Recognition of a helical surface on a DUF1330 protein by a nanobody

A helical surface poses an awkward chemical problem. Most of its backbone hydrogen bonds are already satisfied internally, so a partner must fit among the side chains and compete with water for the polar groups still exposed. Here the surface, a mixture of small nonpolar residues and long polar ones, belongs to a DUF1330 domain-containing protein from Actinobacillus ureae. All structures are computed, and every verdict on binding is a prediction drawn from a modelled interface, with nothing measured.

The target sequence: MPIHLRIIFIKSFYGVVKMKKSLAVILLGITAFAQAESVKPAYVIGETEVLDIDKLQPYRTKMPETLKPYGGRFLARGAEPIMVEGQASKWRVVIIGFDNLALAKEWYGSVAYSAIRPIRQSSTNSRVMIVEGLPAETK

The starting nanobody: QVQLQESGGGLVQPGGSLRLSCAASGSTSSIYVMGWYRQAPGKQRELVAAINTKGSTAYADSVKGRFTISRDNAKNTVYLQMNSLKPEDTAVYYCTAILRIGGRTYWGQGTQVTVSS

Structure prediction before any mutation:
């Protein structure tokens, strides 16, 4: 197969086969491997000291709804950290998982989240960061 | 860094209309979301409406269908058209400007809206 046909017919496993699922396993394996290498999750990590719990409530109520269009999932939400080393922290930790970095950035910059962000900023001391993770198949 | 100037507040009868304006000046290129919060006496400041540079909007449930937010990106100005005003809309209205990166929020000094007969 010419290289140009490989690019144009990424669906060509299915393409001659477009058609059929009986195309060579080798083509499927190459396509799957290449796509798996490019997929990296992303994590939003929030460290928060609550200054005014009553002011924070509207944010706590609305913030989970802002995640849904972007597939955001809580991985940790406010559990007190067990300090293993270093000085004790008073800050709560929130971790939100996303399927990729673009989704995490789109969520943080969405109008729905941005509109309520000032509530968190005025009721807490906090630090929020986005970290790209390793692909799921890095073992 | 970013300064916000509100205008258009005032006294209006129930059922009336007002249009608020807020112009941003200074380091405006990083502003992504502009919007309005309000605070009535004895109450917490609450979101009213917000709009991003692409025109996507969010509204508080209490104002949906009555208030319309719009923006002029060239002038860095946001507008709030308030129709069918009710006494419970009486508040100080604050303009906000929110950066995409860093999450910093800038606030105006507020403009009073009073709905009273």
């Amino acid at each position: 197969m010419p290289i140009h046909l490989r690019i144009i017919f990424i669906k060509s496993f299915y393409g001659v086969v477009k058609m059929k699922k009986s195309l060579a396993v080798i083509l499927l394996g190459i396509t799957a491997f290449a796509q798996a290498e490019s997929v990296k999750p992303a994590y939003v990590i929030g460290e928060t000291e609550v200054l005014d719990i009553d002011k924070l409530q509207p944010y706590r109520t609305k913030m989970p709804e802002t995640l849904k269009p972007y597939g955001g999932r809580f991985l940790a939400r406010g559990a007190e950290p067990i300090m293993v080393e270093g000085q004790a922290s008073k800050w709560r930790v929130v971790i939100i998982g996303f399927d990729n970095l673009a989704l995490a950035k789109e969520w943080y910059g969405s109008v729905a989240y941005s509109a309520i962000r000032p509530i968190r900023q005025s009721s807490t001391n906090s630090r929020v960061m986005i970290v790209e993770g390793l692909p799921a198949e890095t073992k | 860094q970013v300064q916000l100037q509100e205008s258009g507040g005032g006294l209006v009868q129930p059922g009336g209309s007002l249009r608020l304006s807020c112009a941003a000046s200074g380091s405006t290129s990083s502003i992504y979301v502009m919007g309005w919060y309000r605070q009535a006496p004895g109450k917490q400041r609450e979101l009213v409406a917000a709009i991003n540079t692409k025109g996507s909007t969010a509204y508080a449930d209490s104002v949906k269908g009555r208030f319309t937010i719009s923006r002029d990106n060239a002038k860095n100005t946001v507008y709030l058209q308030m129709n069918s005003l009710k006494p419970e809309d009486t508040a100080v209205y604050y303009c906000t400007a929110i950066l995409r990166i860093g999450g910093r929020t800038y606030w105006g000094q507020g403009t009073q809206v009073t709905v009273s007969s």

Numbering is sequential along each chain, rather than by an antibody convention. Changes are always in the binder, and each mutant is built from and compared with the current lead, the best design so far.

At the outset, the binder's framework residues Y37, L47 and W107 cover target A115, P118 and I119, while its Q44 reaches target D54 and K55. The binding loops, CDR1, CDR2 and CDR3, meet the target between G109 and Q121.

1. The first mutant combines S56N in CDR2 with T105K in CDR3. S56 rests on target V111, and T105 lies against target P118 while hydrogen-bonding to Q121. Predicted affinity is far lower, and the starting design stays. No reliable binding arrangement emerges. Both replacements put larger polar groups beside nonpolar surface, and either could be responsible.

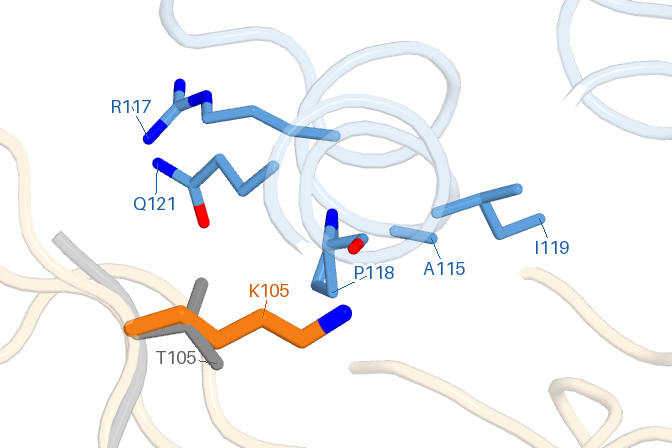
T105K laid onto the earlier design's pose near target P118 and Q121, with the old side chain gray, the new one orange and target residues blue, as in all close-ups. These views use one predicted model apiece and draw its polar contacts as dashes; the text counts only contacts that most of the models share.

2. N52L replaces a CDR2 residue that grazes target V111, and T105I replaces the threonine beside target P118 and Q121. The mutant ranks much worse, and the model cannot place it with confidence. Isoleucine lacks threonine's hydroxyl and leucine lacks asparagine's amide, so lost polarity may matter, though the two effects cannot be separated.

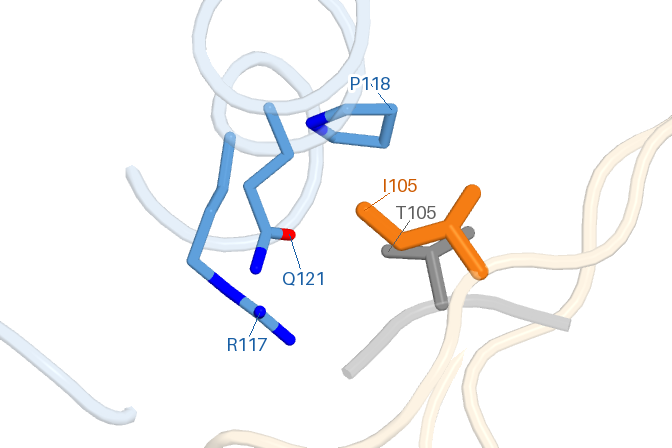
T105I beside target R117, P118 and Q121.

3. Y32Q alters the CDR1 tyrosine that hydrogen-bonds to the backbone of target G109, while R104W alters a CDR3 residue that only brushes target Q121. Predicted affinity is essentially unchanged, so neither is kept. Q32 finds no lasting contact, and W104 remains peripheral. The tyrosine's bond appears dispensable in this setting.

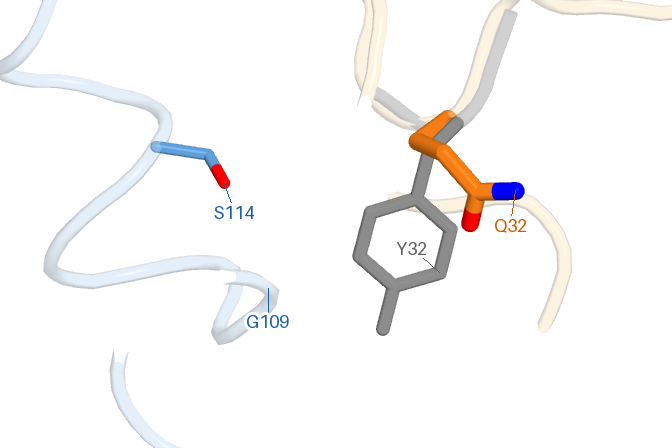
Y32Q near target G109 and S114.

4. Next come T57R, at a CDR2 position marginally touching target V111, and I98Y, at a CDR3 position seated on target P118. The pair is predicted to destabilize the complex severely, leaving its geometry uncertain. A tyrosine ring may overfill the space beside the proline, although the added arginine could also contribute.

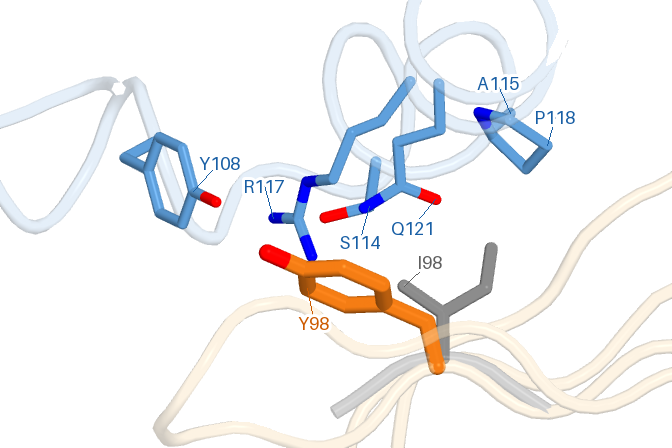
I98Y laid onto the earlier design's pose, near target S114, A115 and P118.

5. Y32T shortens the side chain bonded to target G109, and G102Q adds one to a CDR3 glycine that skims target Y108. The result is a large predicted loss, with no dependable model of the complex. Since the tyrosine has already been replaced without apparent cost, suspicion falls somewhat more on G102Q, which may restrict the loop's shape.

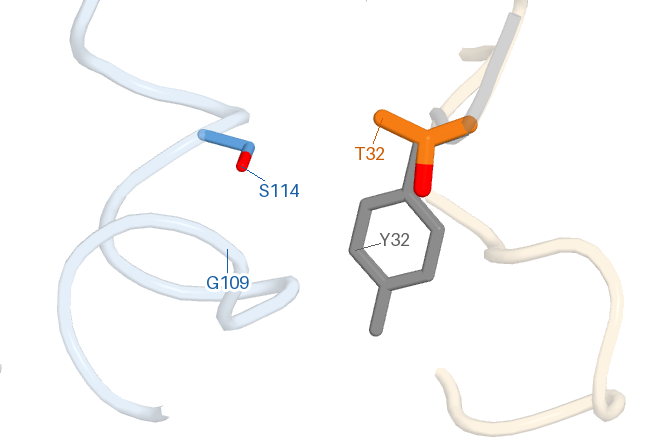
Y32T near target G109 and S114.

6. N52D places an acid at the position grazing target V111. G103H adds a ring to a CDR3 glycine whose backbone bonds to target Q121. This mutant is predicted to bind much more tightly and becomes the current lead. D52 now packs against V111. H103 keeps the backbone bond, lies against target Y108 and R117, and hydrogen-bonds to the arginine. The binder's Y32 switches from target G109 to S114 and R117, while its L99 loses a backbone bond to R117. The added packing plausibly helps, but neither change can be credited alone.

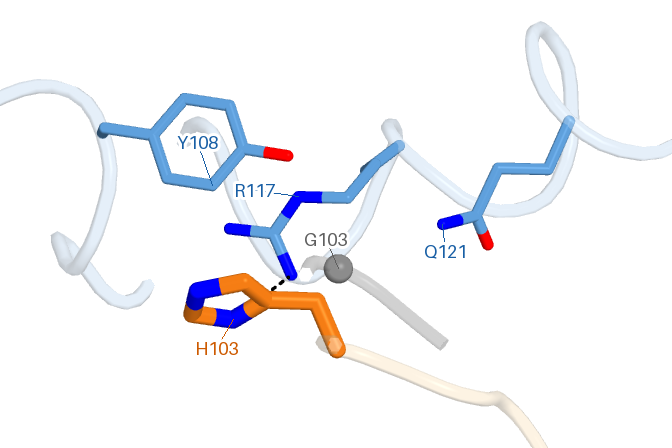
G103H among target Y108, R117 and Q121.

7. V33T introduces a hydroxyl at a CDR1 position lightly touching target S114, and H103I removes the ring that engages target Y108 and R117. The mutant ranks far worse and is set aside. The binder shifts: T33 bonds to the backbone of target G109, I103 meets target K105 and Y108, and framework Y37 loses its bond to target A115. The new contacts apparently cannot repay the loss of the original fit.

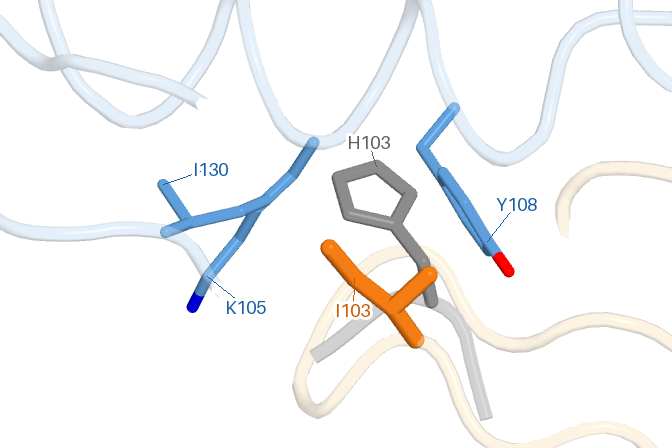
H103I near target K105 and Y108, with the old binder laid onto the new pose.

8. I101P changes a CDR3 residue with no persistent target contact, and H103G strips away the side chain lying on target Y108 and R117. Predicted affinity is higher, and both changes pass into the current lead. P101 just reaches Y108, G103 bonds to R117 through its backbone, and the binder's Y32 and Q44 regain bonds to the backbone of target G109 and D54, respectively. Proline beside flexible glycines may favor a well-fitting turn. The histidine is evidently not essential.

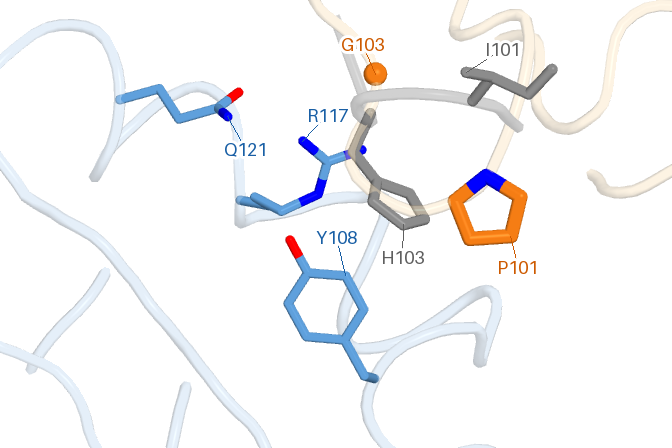
H103G and I101P near target Y108, R117 and Q121.

9. Y32H substitutes a smaller ring for the one that bonds to and leans on target G109. T105A trims the residue on target P118. The mutant ranks about level with the current lead, which stays. H32 preserves both interactions and A105 still touches the proline, suggesting that these smaller side chains can do much the same work.

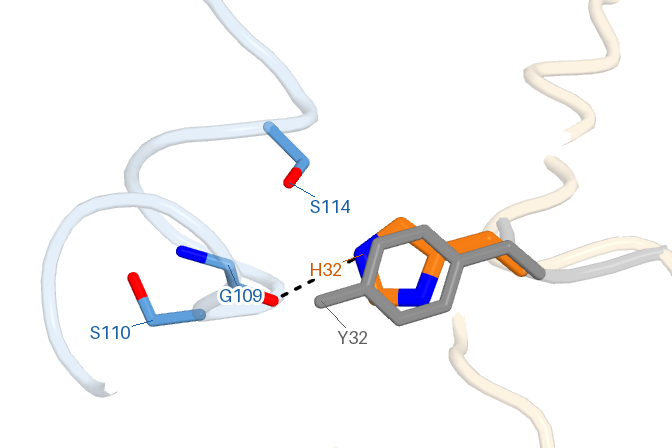
Y32H near target G109, S110 and S114.

10. A50I, I51E and A58F all fall in CDR2. A50 sits on target A115, I51 skirts target V111, and A58 lightly meets target V111, A112 and A115. A large loss is predicted, and the binder finds no convincing placement. Enlarging both alanines may crowd the helix, while glutamate at 51 could disturb the nanobody's own packing.

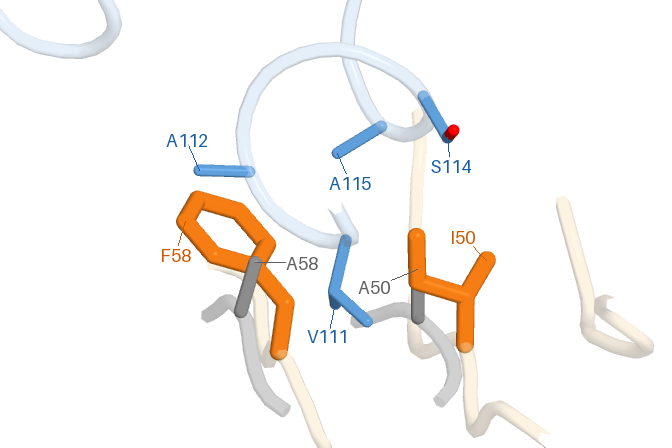
A50I and A58F facing target V111, A112 and A115.

11. S29F in CDR1 and T53D in CDR2 alter residues without stable target contacts, and Y32H again replaces the ring at target G109. Predicted binding hardly moves, and the current lead is retained. H32 keeps the hydrogen bond, while F29 and D53 remain unengaged. New packing of the binder's P101 on G109 may offset lost polar links to target D54 and K62.

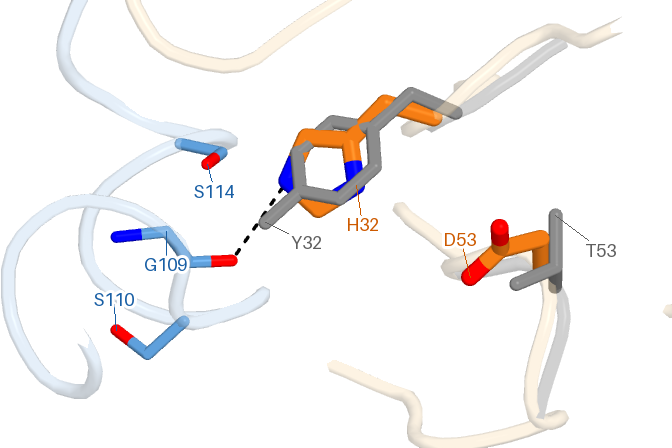
Y32H and T53D, with target G109, S110 and S114.

12. Y32S removes the ring at target G109. G102A and G103D modify two glycines, the first skimming target Y108, R117 and Q121 and the second bonding to R117 through its backbone. The mutant is predicted to bind far more weakly. D103 forms a salt bridge with R117, but S32 and A102 hold no steady contact. An exposed ion pair probably cannot make up for the missing ring and lost loop freedom.

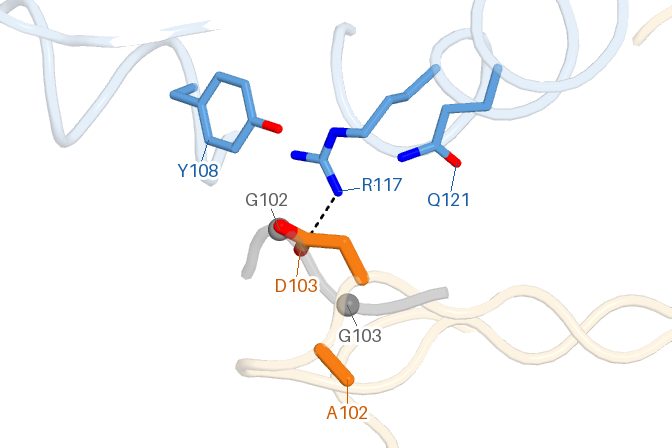
G103D and G102A near target Y108, R117 and Q121.

13. T53D, at a position free of steady target contact, is now paired with T105A, on target P118. The mutant ranks worse. A105 still meets the proline and D53 remains unengaged, but the binder's Y32 and V33 lose packing, and its D61 approaches the like-charged target E65. Each change has appeared in a neutral mutant, and their own contacts do not explain this result.

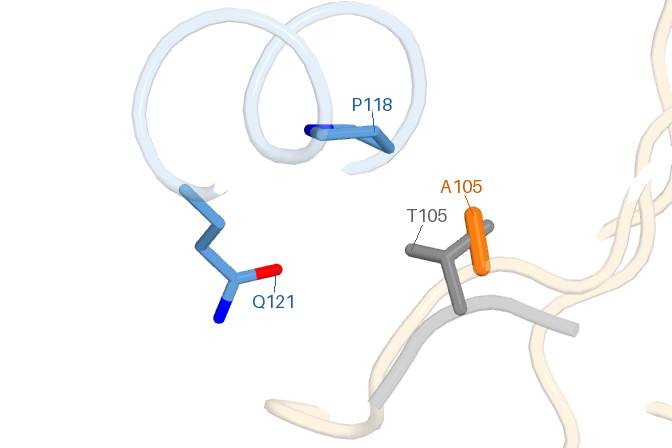
T105A beside target P118 and Q121.

14. S56A removes a hydroxyl at the edge of target V111, while G102L and G103Y enlarge the glycines near target R117. Predicted affinity is lower. A56 settles on V111, and Y103 lies against target Y108 and R117 and bonds to Q121 through its backbone, much as histidine does. However, L102 is disengaged, and the binder's D52 loses its packing on V111. The ring may be tolerable while the loss of G102 is not.

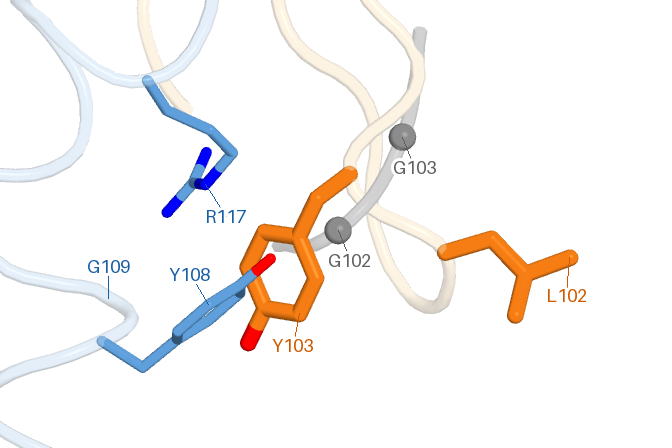
G103Y and G102L near target Y108, G109 and R117.

15. Y32P replaces the ring on target G109, while V33R and I98L replace two residues packed on target S114. The combination is predicted to destabilize the complex greatly, and no trustworthy structure results. Proline could distort CDR1, arginine brings length and charge to a close contact, and leucine branches differently from isoleucine. Any of these might spoil the fit.

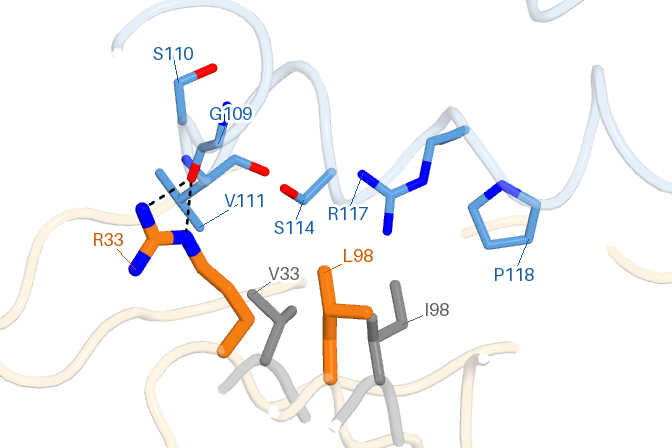
V33R and I98L near target V111, S114 and P118.

16. I51W enlarges a residue on the fringe of target V111, and G102D puts an acid in place of the glycine near target R117. The predicted loss is large. W51 gains no further contact, D102 merely brushes target Q121, and the binder's G103 loses its backbone bond to R117. Disruption of the CDR3 turn would fit the other mutants at 102, though the tryptophan may share the blame.

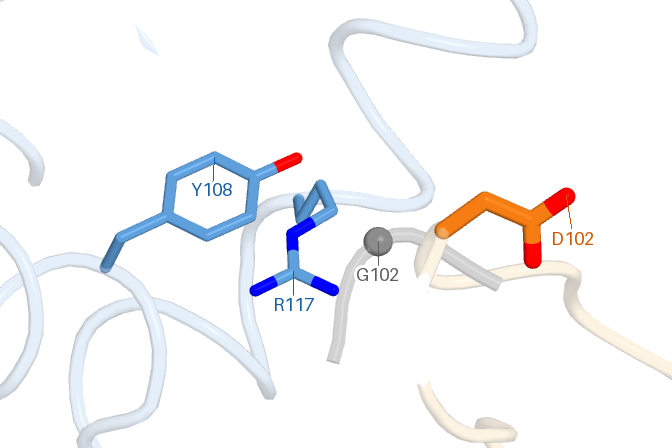
G102D near target Y108 and R117.

17. Y32H, at target G109, is joined by A58D, at the margin of target V111, A112 and A115, and by R100G, in CDR3 just touching target R117. This mutant is predicted to bind more tightly and takes over as the current lead. H32 bonds to both G109 and target S114. D58 packs on A112 and forms a salt bridge with target K62, whose pairing with the binder's D61 is lost. The binder's V33 and I98 gain packing, though its A50 leaves A115. Removing R100 may also ease repulsion from R117, but the contributions are not separated.

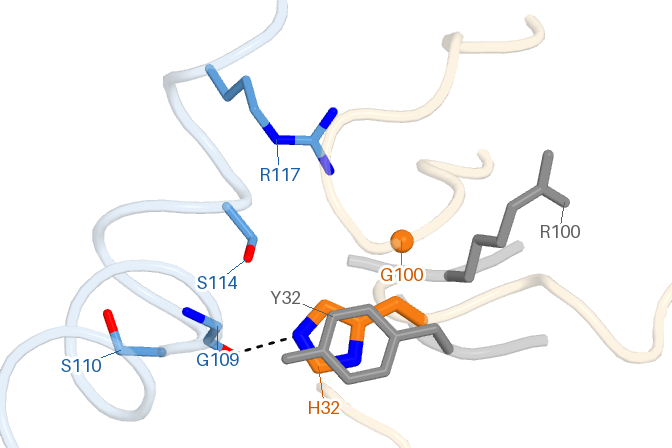
Y32H and R100G near target G109, S114 and R117.

18. D52L replaces the acid packed on target V111, and G103Q replaces the glycine whose backbone bonds to target R117. Predicted affinity is much lower, so the current lead stands. The model gives no secure placement. As in the earlier mutant with leucine at 52, a short polar residue may suit this spot better, although glutamine could also upset CDR3.

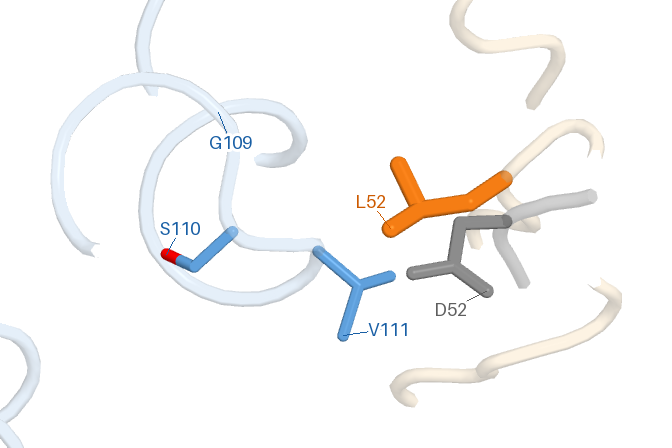
D52L near target G109, S110 and V111.

The best design is mutant 17, which ranks far better than the start and has a confidently predicted interface. It carries Y32H, N52D, A58D, R100G and I101P, with glycine restored at 103.

Its sequence: QVQLQESGGGLVQPGGSLRLSCAASGSTSSIHVMGWYRQAPGKQRELVAAIDTKGSTDYADSVKGRFTISRDNAKNTVYLQMNSLKPEDTAVYYCTAILGPGGRTYWGQGTQVTVSS

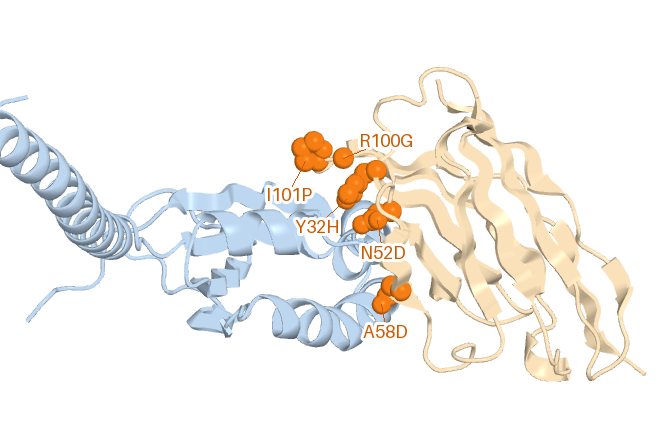
The final complex, with the target pale blue, the binder pale orange and side chains that differ from the start as orange spheres.

For this target, the predictions favor close nonpolar packing bordered by hydrogen bonds. The binder's V33, L47, I98 and T105 cover target V111, S114, A115 and P118. Framework Y37 bonds to the backbone of target A115 and packs on I119, and framework Q44 bonds to the backbone of target D54. Short polar residues suit CDR2, with D52 and S56 against target V111 and D58 paired with target K62. At binder position 32, histidine or tyrosine can reach the backbone of target G109.

In CDR3, the predictions favor glycines around P101, which rests on target Y108, with the backbone of binder residues 99, 102 and 103 bonding to target R117 and Q121. They argue against any side chain at 102, leucine at 52, replacement of V33 or I98, and added bulk at 50, 51 or 105. Because the changes always come in groups, these preferences are inferences, best supported where several mutants agree.